Swapping residues in a minibinder against an Actinoplanes BLUF protein

The starting design is a helical minibinder of 82 residues, and its target is a BLUF domain-containing protein from Actinoplanes. Every structure and binding effect here comes from computation, with nothing measured in an experiment.

Target sequence: MTLSRLIYISAKPPLPSGEIFEIQQQAMRNNARDELTGVLLFNRTCFLQCLEGERVTVTRTFTVIAADDRHHRVELLSMADTDRRAYPDWSMGLLDVDSPAIRVVLDEVVPGGLLPANLSGENSRLLLDRLRGVHLTRRTAVLPSLRPAAMPDLTAPNA

Starting binder: EEFDEEDSELFDRAADYLIDLQNESEDPDAAARLGARLIRILKKIAREAGAEEAEEVFERFIEAADEGIEAAEEFVDAAEAQ

The binder sits on the target through its first two helices. In helix 1, F11 lies against target S17, while A15, L18 and I19 gather around target F21, with I19 also reaching F42 and L94. Binder D20 forms a salt bridge with target R138, and binder D16 is near the like-charged target D96. In helix 2, P28 meets target W90, D29 hydrogen bonds to target S91, A32 and A36 face target Q25, and I39 adds to the cover on target F21.

Each mutant is compared with the parent sequence, meaning the best design so far. Swaps always refer to the binder.

R33E, in helix 2, is predicted to be damaging. The arginine only grazes target Q25 and M28, whereas the glutamate settles against Q25. The swap reverses a charge, but the contacts do not explain the loss. R33 stays.

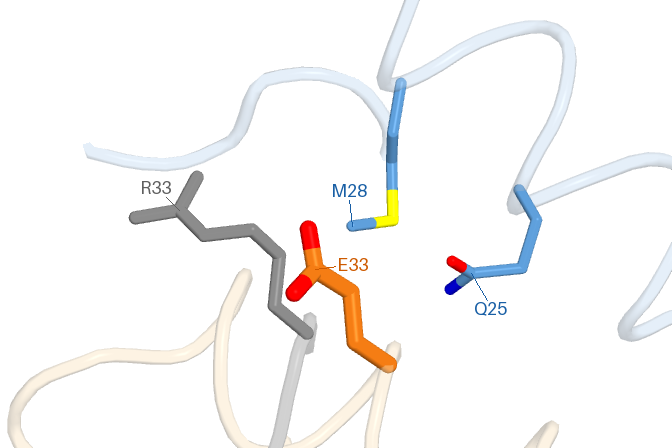
R33E beside target Q25 and M28, with the old side chain in gray, the new one in orange and target residues in blue. The close-ups each come from a single predicted structure, whose polar contacts are dashed; the description keeps to bonds found in a majority of the models.

F11L, in helix 1, is predicted to strengthen binding. Both side chains rest against target S17, but with leucine the binder shifts. The backbone at binder S8 is now described as part of the interface through a hydrogen bond with S17, and binder E59 and D66 reach T155 and R147 in the target's tail. Leucine may suit this loop better than an aromatic ring does, allowing a more favorable seating. This mutant becomes the parent sequence.

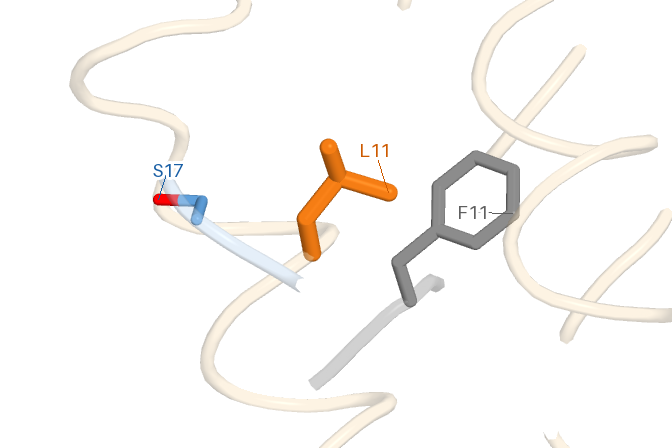
F11L next to target S17.

D29R+I39W+G68W is less likely to bind, by the model. D29 touches target M28 and hydrogen bonds to both the side chain and backbone of S91. Arginine gives these up for W90 and a salt bridge with D89. W39 keeps target F21 and adds G18 and E22, and W68, in a previously uninvolved loop, finds target L146, A150 and M151. The binder moves, and its S8, L11 and D12 lose contacts with target S17, although other helix 1 residues pick up that loop. The added bulk may displace more than it gains. None of these swaps is kept.

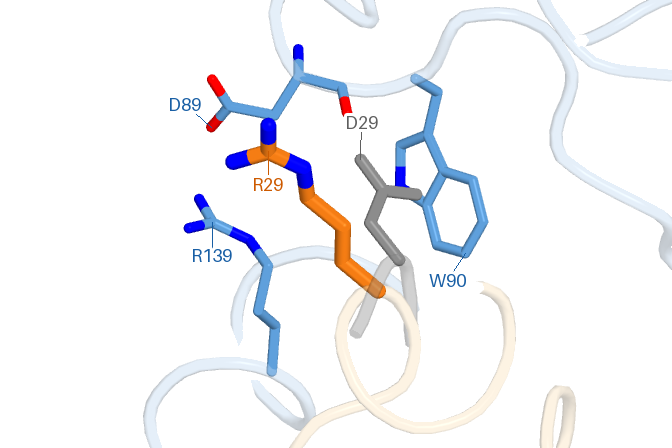
D29R with target D89, W90 and R139, the old binder overlaid on the new pose.

D16S+G35S+D66N is predicted to be advantageous. Serine at 16 makes no lasting contact, but it removes a negative charge from beside target D96. Serine at 35 touches target F21, which the glycine did not, while N66 in helix 3 only brushes target R147, where the aspartate sat closer. Binder K43 gains target G18 and a hydrogen bond to the S17 backbone, as binder S8 loses its bond. Less repulsion and fuller cover of F21 are plausible reasons, though the swaps cannot be credited separately. All three enter the parent sequence.

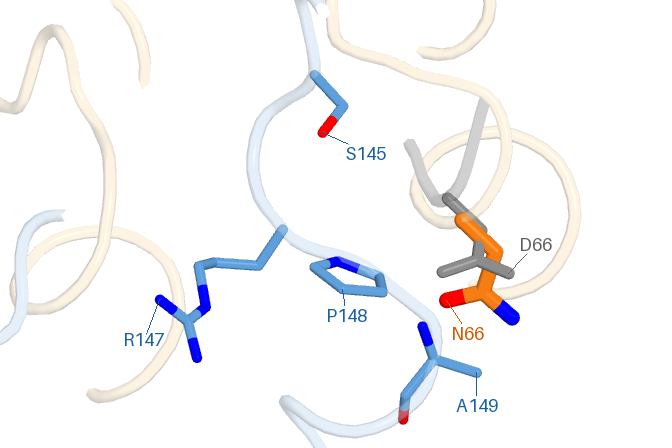
D66N near target S145, R147, P148 and A149.

S25N+A32E+A65S is predicted to be severely damaging, and the model cannot place this mutant on the target with any certainty. In the parent sequence, S25 and A65 are only marginally in touch with target R139 and R147, respectively. A32 is more closely engaged, lying against target M28 with its backbone hydrogen bonded to Q25. A charged, longer side chain may fit poorly there, but there are no reliable new contacts to check this against. The parent sequence stands.

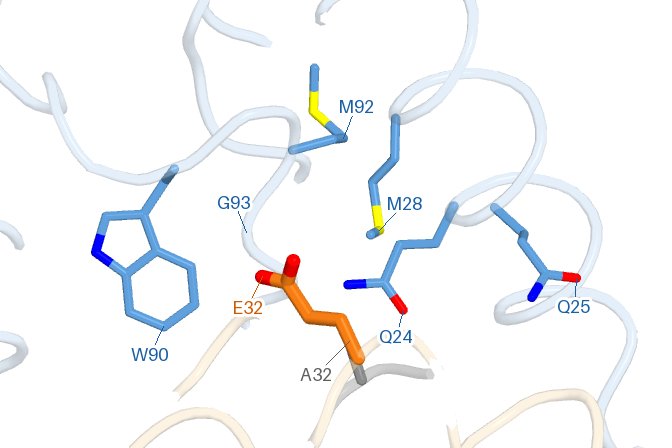
A32E among target Q24, Q25, M28, W90, M92 and G93.

With I19Y+E26W+D29E, predicted binding is much weaker. I19 fits the hydrophobic patch of target F21, F42 and L94. Tyrosine keeps L94 but leaves both phenylalanines, turning toward L95 and the D96 backbone. W26 lies on target T140, and E29 keeps the S91 hydrogen bonds while trading M28 for W90. The binder shifts, and its N23 loses a hydrogen bond to the target L94 backbone. Vacating the hydrophobic patch is a likely cost, though not an isolated one. The mutant is dropped.

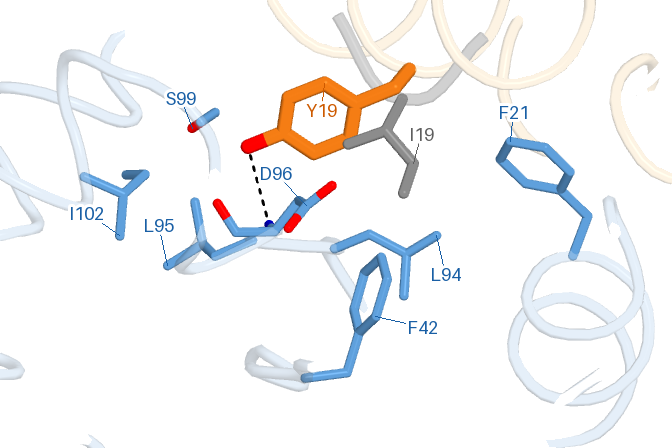
I19Y with target F21, F42, L94, L95, D96, S99 and I102.

L11Y+A32M+K43H is far less likely to bind, by the model. Y11 still meets target S17, but restores an aromatic ring where leucine did better than phenylalanine. M32 reaches target Q24, M28 and W90 and loses the backbone hydrogen bond to Q25. H43 lacks the lysine's hold on target S17 and G18. As the binder moves, its N23, P28 and D29 lose contacts with target L94, D89 and M28, respectively. A larger residue at 32 may wedge the surfaces apart, which would also fit the A32E mutant. The parent sequence is unchanged.

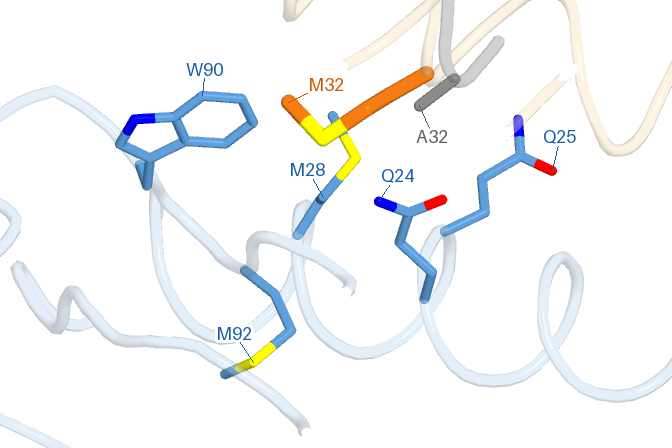
A32M among target Q24, Q25, M28, W90 and M92.

A15E+R40Y+K43Y is predicted to weaken binding. E15 keeps target F21, adds I20 and hydrogen bonds to the G18 backbone, but it brings negative charge back near target D96. Neither tyrosine holds a contact, so the R40 salt bridge to target E22 and the K43 hydrogen bond to target S17 both disappear, and the pose changes. Lost polar contacts and renewed repulsion could each contribute. These swaps are left behind.

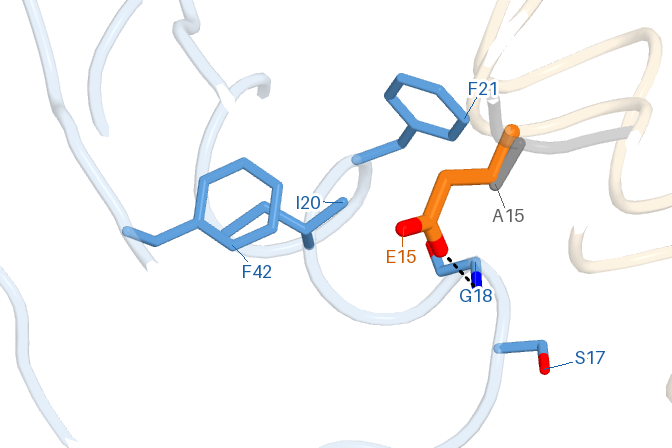
A15E with target S17, G18, I20, F21 and F42.

The model makes R13E+I39M+E55L more likely to bind. Neither R13 nor E55 has a lasting contact in the parent sequence. Now E13 forms a salt bridge with target R139 and touches L143 and L146, while L55 in helix 3 rests against target V142, L146 and R147. M39 covers target G18 and F21, as the isoleucine did. The binder shifts, and the gain may come from engaging the hydrophobic residues of the target's tail. This mutant becomes the parent sequence.

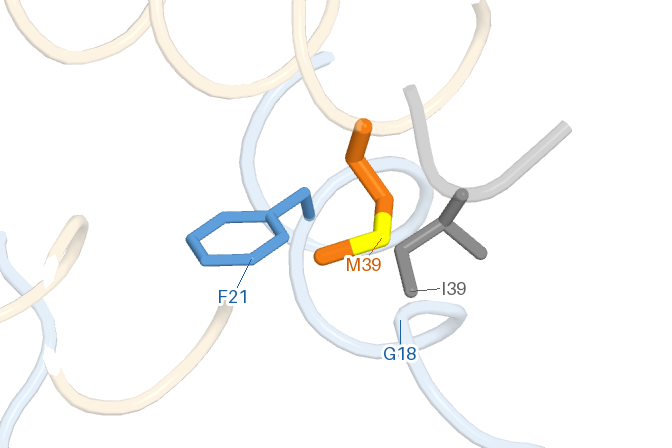
I39M against target G18 and F21.

E13A is predicted to be tolerated, with essentially no change. Alanine loses the salt bridge to target R139 and only skims V142 and P144. Nearby, binder E6 and E9 pick up target L146 and P144, and binder Y17 hydrogen bonds to R139. The salt bridge thus looks dispensable, perhaps because neighbors compensate. The parent sequence keeps E13.

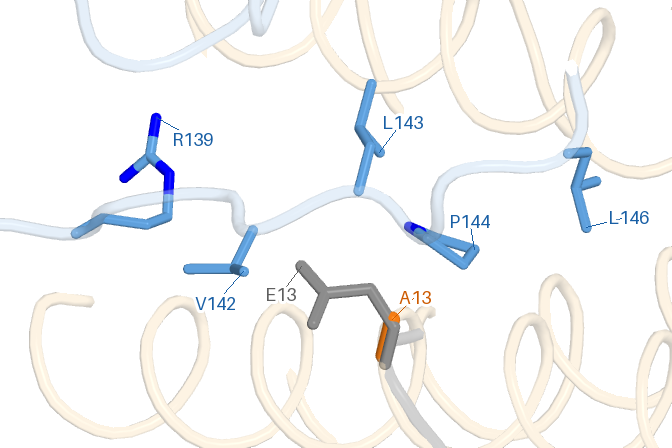
E13A near target R139, V142, L143, P144 and L146.

Predicted binding weakens with L11V+L21I+E56A. V11 still touches target S17, but I21 loses the leucine's contact with target R138, and A56 gives up a faint one with R147. The binder also shifts. Valine and isoleucine branch close to the backbone and suit helices less well than leucine, so shape may matter even when hydrophobicity is preserved. Nothing is carried forward.

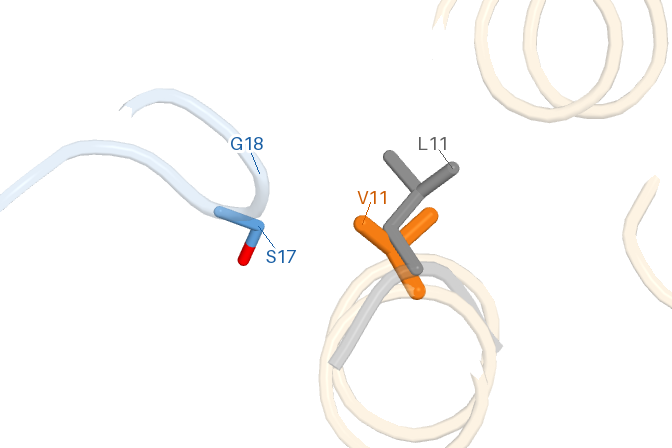
L11V beside target S17 and G18.

I69L, in helix 4, leaves predicted binding about the same. Neither side chain has a lasting contact with the target, so a neutral result is unsurprising for this conservative swap. I69 stays.

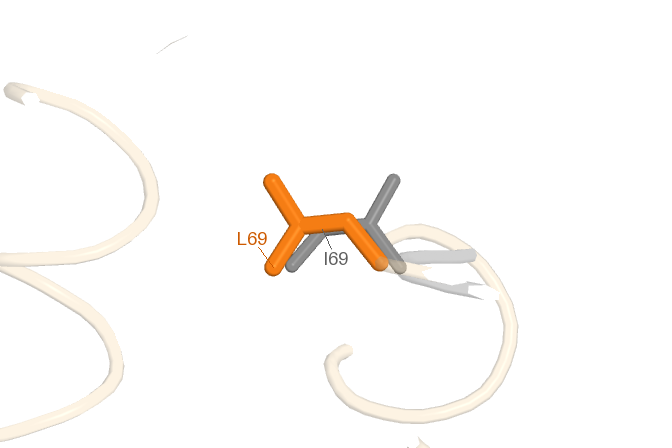
I69L, with no target residue close enough to draw.

E24S, in helix 1, is also predicted to be tolerated. The glutamate lies along target R138, forms a salt bridge with it and hydrogen bonds to its backbone. Serine retains only a hydrogen bond to R138, which suggests that the charge is not essential here. With no predicted gain, E24 remains.

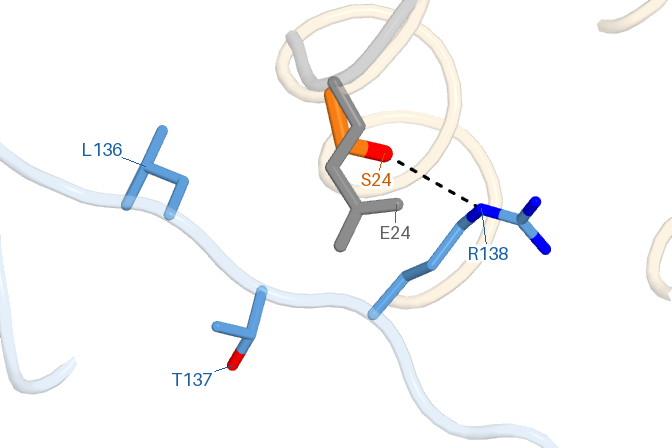
E24S with target L136, T137 and R138.

N23W+D29W+L55Q is predicted to be damaging. N23 touches target W90 and L136. Tryptophan keeps W90 and the hydrogen bond to the L94 backbone, and spreads across target V39, Y87, G93, L95 and H135. However, W29 loses the hydrogen bonds to target S91, Q55 lets go of target V142, L146 and R147, and the binder moves. The broad new contact apparently fails to offset these losses, though N23W is not tested alone. The parent sequence holds.

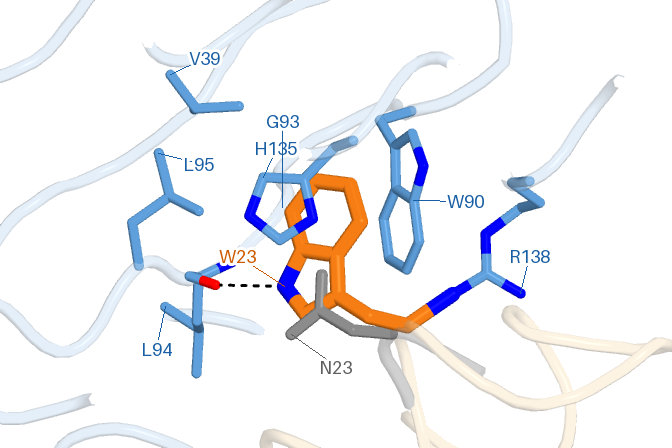
N23W among target V39, W90, G93, L94, L95, H135 and R138, the old binder overlaid on the new pose.

R33Q+R40N+E59D is less likely to bind, by the model. Q33 is as peripheral to target Q25 and M28 as the arginine. N40 reduces the salt bridge with target E22 to a hydrogen bond. D59 keeps the negative charge but loses both target V142 and the salt bridge to R147, probably because it is shorter. The binder shifts and its I62 gains target S145, seemingly too little in return. These swaps are not kept.

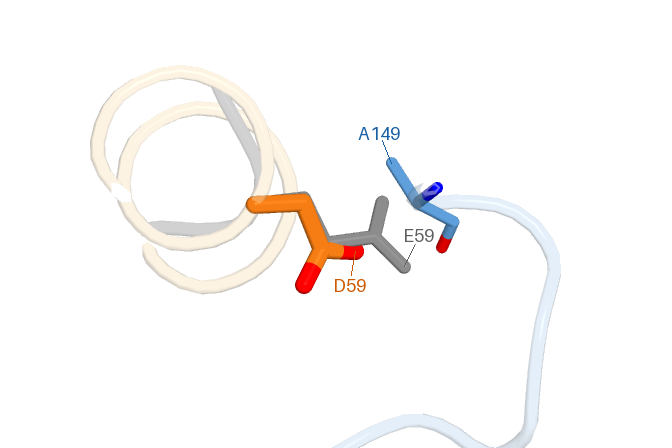
E59D with target A149, the old binder overlaid on the new pose.

The best design overall carries F11L+R13E+D16S+G35S+I39M+E55L+D66N. It is predicted to bind far better than the starting design, and its interface is modelled with confidence.

Final binder: EEFDEEDSELLDEAASYLIDLQNESEDPDAAARLSARLMRILKKIAREAGAEEALEVFERFIEAANEGIEAAEEFVDAAEAQ

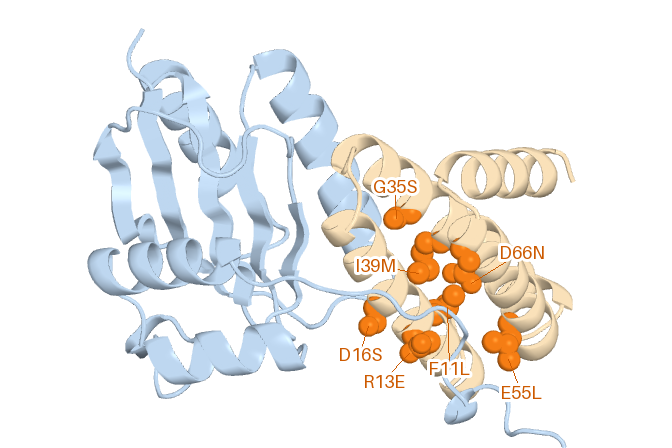
The final complex, with the target in pale blue, the binder in pale orange and side chains that differ from the start as orange spheres.

For this target, the predictions favor compact, mostly hydrophobic cover of F21 by binder A15, L18, I19, S35 and M39, with I19 also reaching target F42 and L94. They favor leucine at binder 11 beside target S17, and a small residue at 32 against target Q25 and M28. In helix 3, binder L55, F58 and I62 supply hydrophobic contact around target V142.

The favored polar contacts are binder D29 with target S91, N23 with the L94 backbone, R40 with E22, K43 with the S17 backbone and E59 with R147. The salt bridges from binder 13 and 24 appear optional, and position 69 accepts leucine. The predictions argue against negative charge near target D96, glutamate at binder 33, aromatic rings at 11 or 19, enlargement at 29 or 32, and shortening the charged side chains at 40, 43 or 59. Most of these preferences are inferred from combined swaps, and only those for leucine over phenylalanine at 11, arginine over glutamate at 33 and the tolerance at 13, 24 and 69 rest on single ones.